Biochemist: Which surface of the target does this nanobody cover?

Structural biologist: The target is a barstar (barnase inhibitor) domain-containing protein from Bacteroidota, and the nanobody lies across several of its strands and the adjoining loops. Both the structures and the binding changes are computed, not measured.

Biochemist: Each chain is numbered sequentially, with no antibody scheme.
The target: MWSDSLYYLNIFHDEELSVHHNTTELIDFLKTIPELKQTGNFTFSNSSQFSIAIDLILLYTRHLNSWNDNDTDQSKTNLIAIVCTKDNLENFERLKRIFIKIAAFVNWKLEDEHTDDGIENYIIWSPG
The starting nanobody, our first baseline: QVQLVESGGGLVQAGGSLRLSCAASGFTYPPTRMWWYRQAPGKEREWVAAIRVIDDETWYADSVKGRFTISRDNAKNTVYLQMNSLKPEDTAVYYCNVFILNRVVGRRHYWGQGTQVTVSA

Predicted starting complex, target first:
């Protein structure tokens, strides 16, 4: 659900979710990010060092908008889904740096599902 | 049927205290994070405090640090906001929010109706 208080972001290769990364390698990378703390088998939140709320989940699914068919292969990840807090421009730039680092690691694009201007599926960043 | 019922708002003089409550019910999956937000007239809604359910770690907006405390009662699925040393700029409608993140339901936020807090000079 979009709102004026939250970002709904996604990291994926293409809209068909046709490319995956090894889940264990991705988890190991995410553990190196000081702003994140693992909170479940496939979930990360902001660490105590970071005052902006981040909630992130690793998925292997056929559809960006329907997750009911996930869990078919837990060793693969083709979608990283994120909810985080809207605050101010400085904090948004801090959030983008974190998520771009993740997107660059997997060589996938970073998408905002619904911008403040009403643009759907806006690509914030793409690998070169 | 998810329901969030806020209470505890009202009128208070600057320097006073209020305790807000939010009773949450009807969830099939456990909450991930619970929040208080506020919205003053003519301003955008802003977060105030958050608590992460798995470990009860808390976060506060800079404007309320040291004055407000978020807590919860796990047995009652209720979240609280203790508001001390209130200032006129704390005047707002305060909203409870419950967030659930998992592989079945996705990213789900639930909002209460809000409770008015008014702090007089």
């Amino acid at each position: 659900m979009w709102s004026d208080s939250l970002y709904y972001l996604n990291i994926f290769h293409d809209e068909e979710l046709s490319v995956h990364h090894n889940t264990t390698e991705l988890i190991d990378f995410l553990k190196t990010i000081p702003e994140l703390k693992q909170t479940g088998n496939f979930t990360f939140s902001n660490s105590s060092q970071f005052s902006i709320a981040i909630d992130l989940i690793l998925l292997y699914t056929r559809h960006l908008n329907s997750w009911n068919d996930n869990d078919t292969d837990q060793s693969k990840t083709n979608l990283i889904a994120i909810v985080c807090t809207k605050d101010n421009l400085e904090n948004f730039e801090r959030l983008k740096r974190i998520f771009i680092k993740i997107a660059a690691f997997v060589n996938w694009k970073l998408e905002d599902e619904h911008t403040d201007d009403g643009i759907e599926n806006y690509i914030i960043w793409s690998p070169g | 049927q998810v329901q969030l019922v806020e209470s505890g708002g009202g009128l208070v003089q600057a320097g006073g205290s209020l305790r807000l409550s939010c009773a949450a019910s009807g969830f099939t999956y456990p909450p991930t994070r619970m929040w208080w937000y506020r919205q003053a007239p003519g301003k955008e809604r802003e977060w105030v405090a958050a608590i992460r359910v798995i470990d009860d770690e808390t976060w506060y907006a800079d404007s309320v640090k040291g004055r407000f405390t978020i807590s919860r009662d796990n047995a009652k699925n209720t979240v609280y906001l203790q508001m001390n040393s209130l200032k006129p700029e704390d005047t707002a409608v305060y909203y409870c929010n419950v967030f659930i993140l998992n592989r079945v339901v996705g990213r789900r936020h639930y909002w209460g109706q809000g409770t008015q807090v008014t702090v007089s000079a």

Take R33->L in CDR1. The arginine forms a salt bridge with target D55, hydrogen-bonds to N46 and the I54 backbone, and rests against A53. Is the variant stronger, weaker or unchanged?

Structural biologist: Much weaker, by prediction. Leucine only grazes target D55, and the pose shifts. This polar pocket probably needs a charged hydrogen-bond donor.

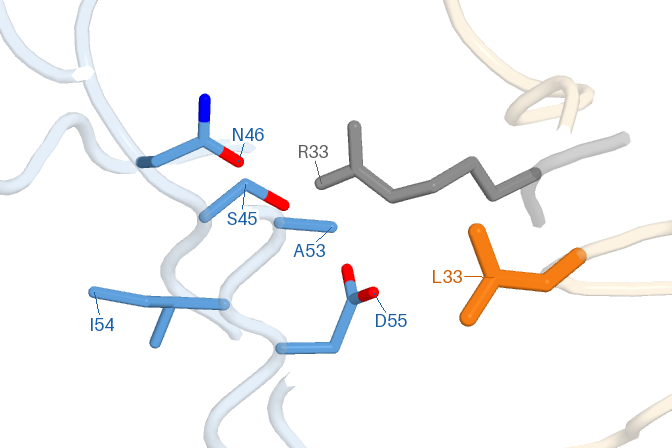
R33->L beside target N46, A53, I54 and D55, with the old side chain gray, the new one orange and target residues blue. Throughout, dashed lines are the polar contacts of just the one model drawn; a bond that most other predictions lack is treated as absent in the text.

Biochemist: CDR3's F99 lies against target D55 and V83. How does F99->L compare with the baseline?

Structural biologist: It is predicted to come out ahead and becomes the baseline. Leucine keeps the D55 contact, while framework Y37 and W111 gain contacts with target S5. A smaller side chain may let the surfaces settle closer.

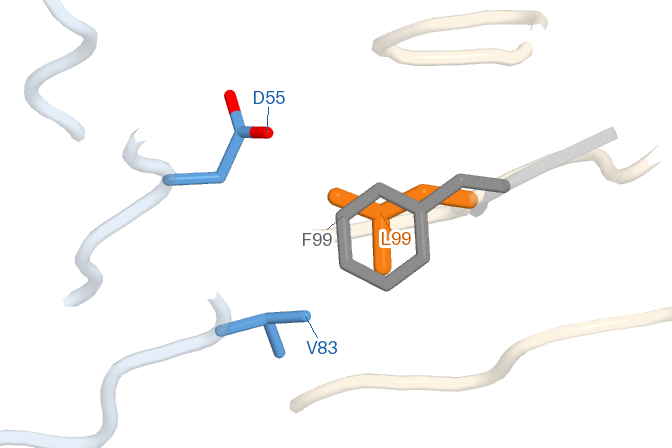
F99->L with target D55 and V83.

Biochemist: In CDR3, R103 touches target F42 and L59 and hydrogen-bonds with L58 and N70, while H109 sits against L6 and Y8. Is R103->P/H109->N weaker or stronger?

Structural biologist: Stronger in the model, so both are carried forward. Proline brushes target I57 and L59, and asparagine keeps L6 and hydrogen-bonds to Y8. Proline may stiffen the loop, but neither mutation can be credited alone.

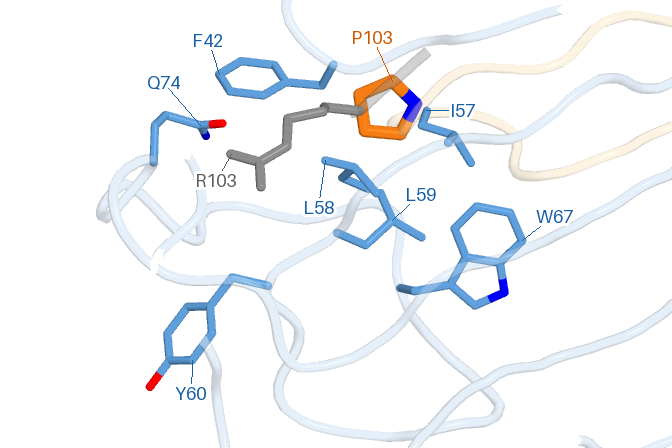
R103->P near target F42, I57, L58 and L59.

Biochemist: CDR1's Y29 has no steady target contact, and CDR3's V104 just grazes target N68. Is Y29->F/V104->I tolerated?

Structural biologist: Yes, and predicted affinity improves, making this the baseline. Neither new residue holds a steady contact, so the gain has no direct explanation, though binder T32 now meets target D55.

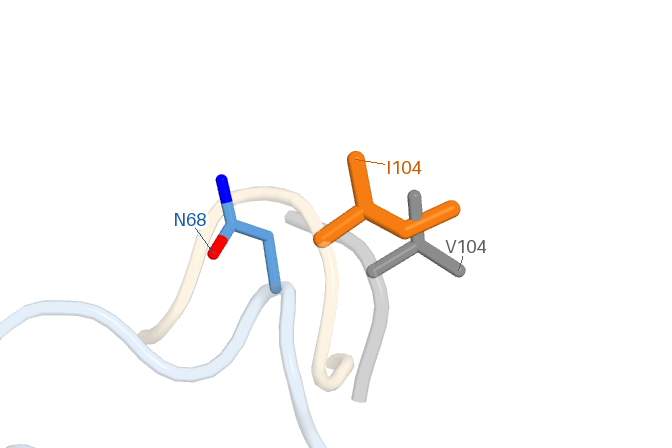
V104->I near target N68.

Biochemist: In CDR2, R52 lies against target T39 and S45 and hydrogen-bonds to the N46 backbone, close to the like charge of K37. Binder I54 also touches T39. What happens with R52->K/I54->T?

Structural biologist: Binding is expected to deteriorate sharply. Lysine keeps the unfavorable charge but none of arginine's useful contacts, and threonine lets go of T39. Either loss could be responsible.

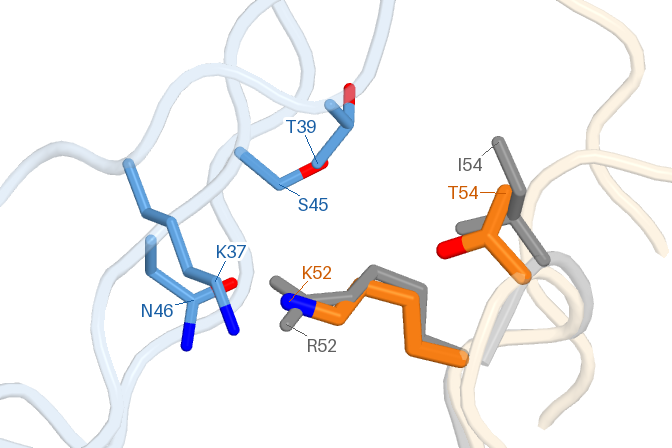
R52->K/I54->T with target K37, T39, S45 and N46.

Biochemist: CDR1's T32 rests on target D55, and CDR3's N102 skims I57 and W67. Is T32->R/N102->W a gain, a loss or neither?

Structural biologist: A large predicted loss. Arginine forms no salt bridge with target D55, only brushing T43 and D69, and tryptophan hardly reaches W67. Binder L99 and L101 also leave D55, so the added bulk may disturb the fit.

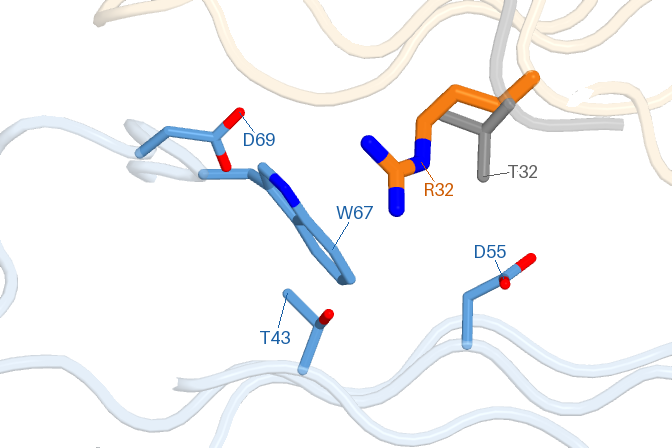
T32->R with target T43, D55, W67 and D69.

Biochemist: CDR3's R107 lies along target Y8, W67 and V83, hydrogen-bonds to N10 and the L9 and I82 backbones, and pairs with E113. Where does R107->V stand against the baseline?

Structural biologist: Far behind in the prediction. Valine makes only glancing contacts. It seems too short to fill the site and cannot replace the hydrogen bonds or salt bridge.

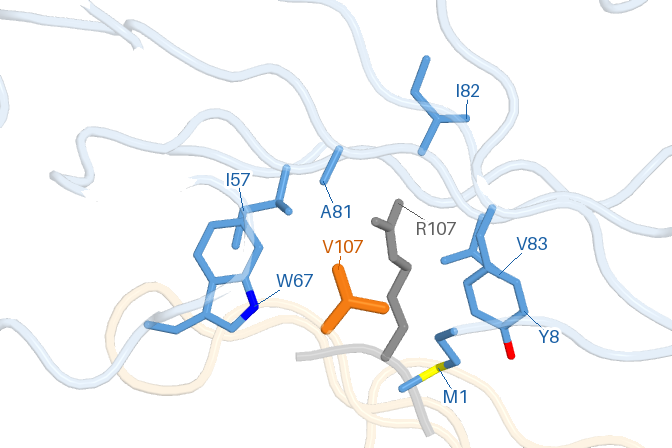
R107->V among target Y8, W67, I82 and V83.

Biochemist: R52->Y/R107->G replaces the arginine by target N46 and the one paired with E113. Weaker or stronger?

Structural biologist: Predicted to be far weaker. The model cannot place the binder reliably, so there are no contacts to interpret. Losing R107 may be enough, judging by the valine variant.

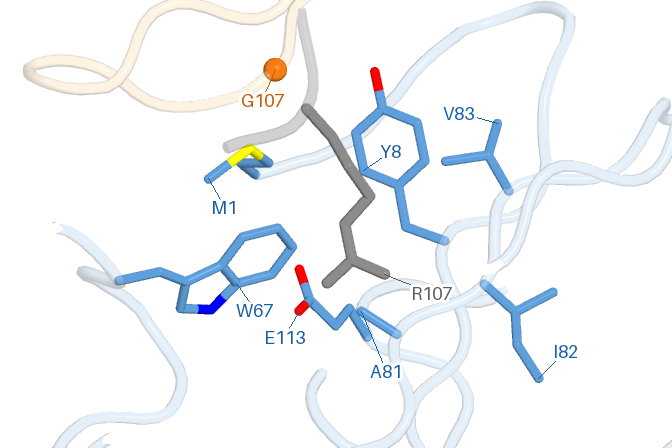
R107->G laid onto the earlier design's pose, near target Y8, W67, V83 and E113.

Biochemist: In the baseline, N109 hydrogen-bonds to target S3 and S5 and touches L6. Is N109->F tolerated?

Structural biologist: No, predicted affinity falls. Phenylalanine still touches S3 and L6 but loses the hydrogen bonds, suggesting that these serines prefer a polar partner.

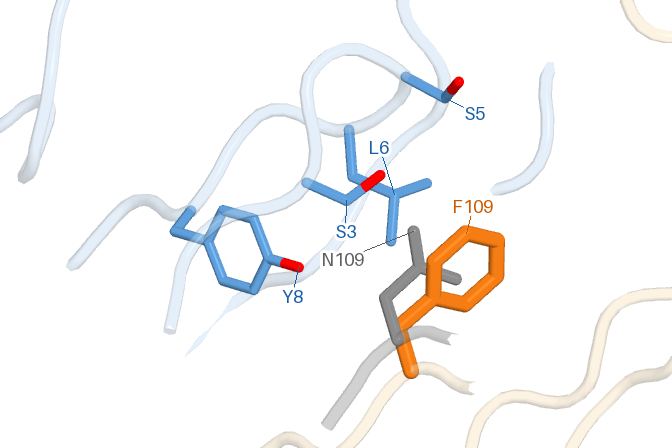
N109->F with target S3, S5, L6 and Y8.

Biochemist: What happens with R52->I/R107->Y, again replacing the arginines that reach target N46 and E113?

Structural biologist: Computed binding deteriorates greatly, and no trustworthy pose emerges. Both positions lose their charge and much of their hydrogen-bonding capacity, but their effects cannot be separated.

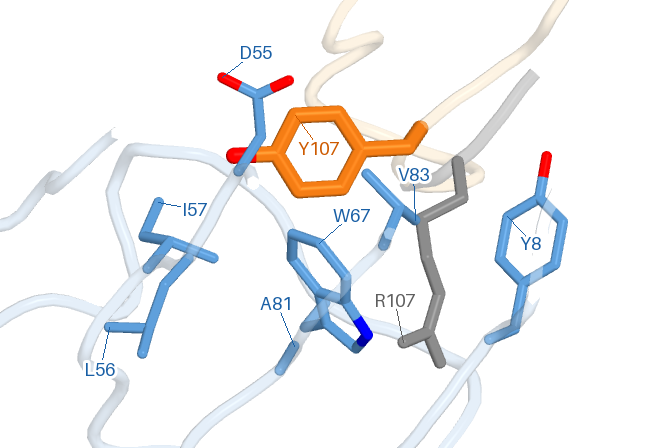
R107->Y near target Y8, I57, W67 and V83.

Biochemist: Binder R33 pairs with target D55, and binder I54 touches T39. Is R33->K/I54->V stronger, weaker or unchanged?

Structural biologist: About unchanged in the prediction, so the baseline stays. Lysine preserves the salt bridge and hydrogen bonds and adds a bond to target S45, while valine keeps T39. Set beside the leucine variant, this suggests that position 33 needs a positive donor, though not necessarily arginine.

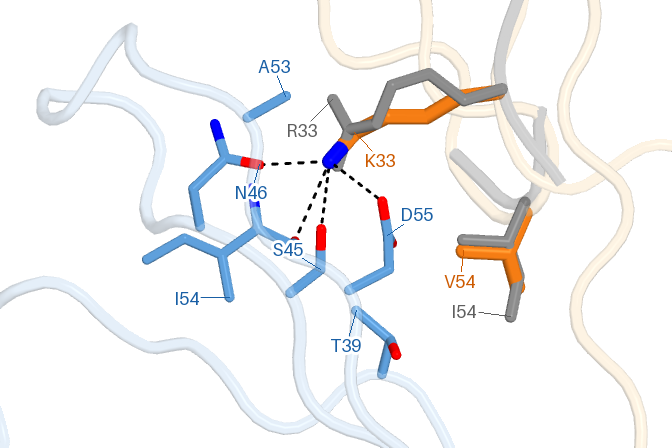
R33->K/I54->V with target T39, S45, N46 and D55.

Biochemist: P103 now sits against target I57, L59 and N70, and R107 holds its network around E113. How does P103->T/R107->Y compare?

Structural biologist: It is predicted to trail far behind. Threonine trades proline's packing for a backbone hydrogen bond to target N68. Tyrosine lies against target D55, I57, W67 and V83, but that packing apparently cannot replace arginine's polar bonds. The proline's loss may contribute too.

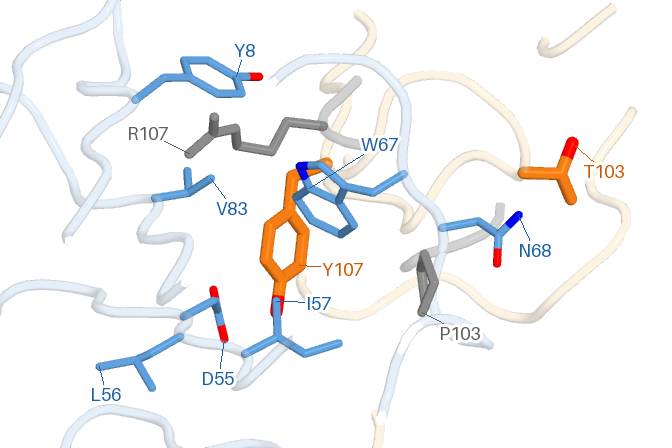
P103->T/R107->Y with target I57, W67, N68 and V83.

Biochemist: CDR2's E57 touches target S48, and CDR3's L101 nestles among target D55, I57, W67 and V83. Is E57->L/L101->A weaker or stronger?

Structural biologist: Much weaker, as modelled. The new leucine still touches S48, whereas alanine only skims target T43 and I57. An underfilled hydrophobic patch is the likelier cause, though the mutations come together.

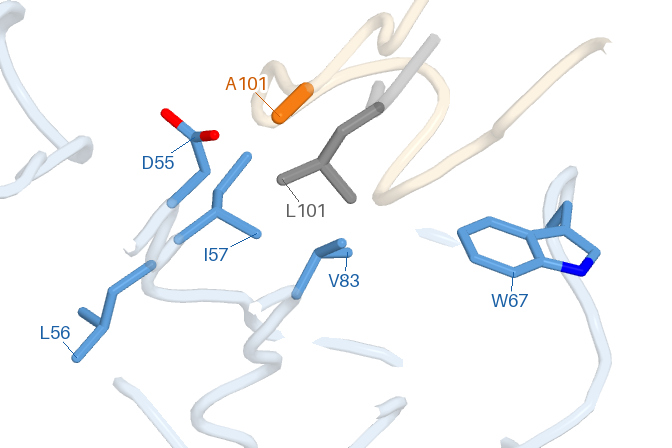
L101->A with target D55, I57, W67 and V83.

Biochemist: Back to T32, against target D55. Is T32->K tolerated on its own?

Structural biologist: No, predicted affinity drops steeply. Like arginine, lysine misses target D55 and only brushes T43. This position seems to suit a compact residue better than a long positive one, despite the nearby acid.

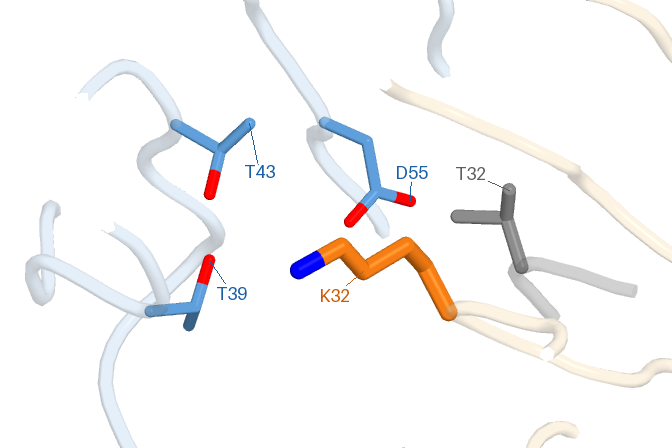
T32->K with target T39, T43 and D55.

Biochemist: CDR3's G106 lightly touches target W67. What happens with G106->S?

Structural biologist: Binding is expected to deteriorate badly. Serine sits more firmly on W67, and binder P103 loses target N70, which hardly explains so large a drop. The loop may need a backbone shape that glycine adopts more easily.

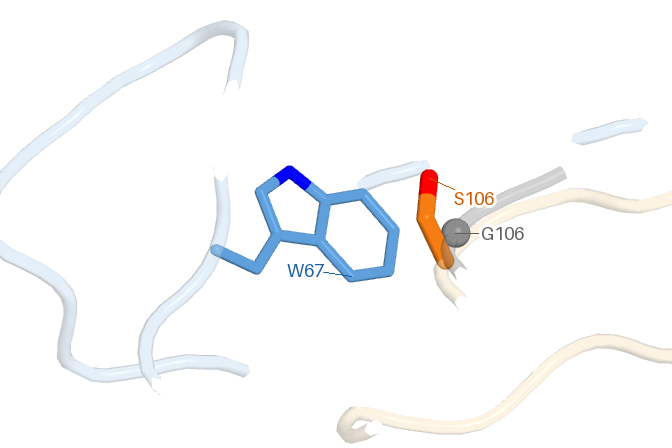
G106->S beside target W67.

Biochemist: Which design is best overall?

Structural biologist: The one carrying Y29->F/F99->L/R103->P/V104->I/H109->N. It has a confidently modelled interface and is predicted to bind far better than the start.
Its sequence: QVQLVESGGGLVQAGGSLRLSCAASGFTFPPTRMWWYRQAPGKEREWVAAIRVIDDETWYADSVKGRFTISRDNAKNTVYLQMNSLKPEDTAVYYCNVLILNPIVGRRNYWGQGTQVTVSA

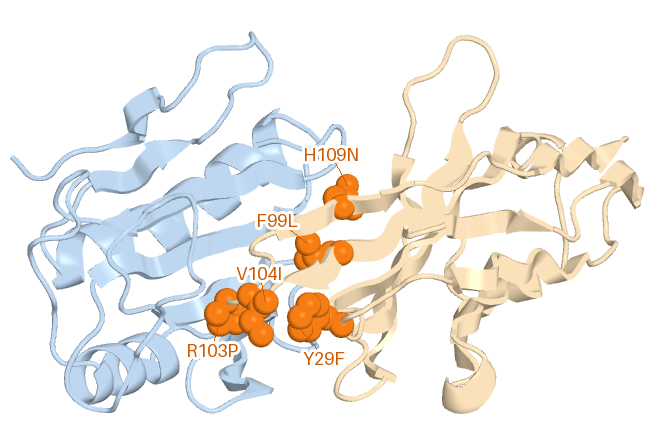
The final complex, with the target pale blue, the binder pale orange and side chains that differ from the start as orange spheres.

Biochemist: So what does this target want from a binder?

Structural biologist: The predictions favor polar anchors around a hydrophobic center. Binder position 33 needs a positive donor for target D55 and N46, and 107 needs arginine to reach N10, E113 and the neighboring backbone. Leucines at 99 and 101 suit the patch around target V83, with proline at 103 beside I57 and L59. Position 109 prefers a small polar residue facing target S3 and S5. R52 and a branched hydrophobic residue at 54 look worth keeping against target T39, although neither is changed alone.

The predictions argue against uncharged replacements at 33 or 107, long positive side chains at 32, phenylalanine at 109, serine in place of G106 and, less certainly, shrinking L101.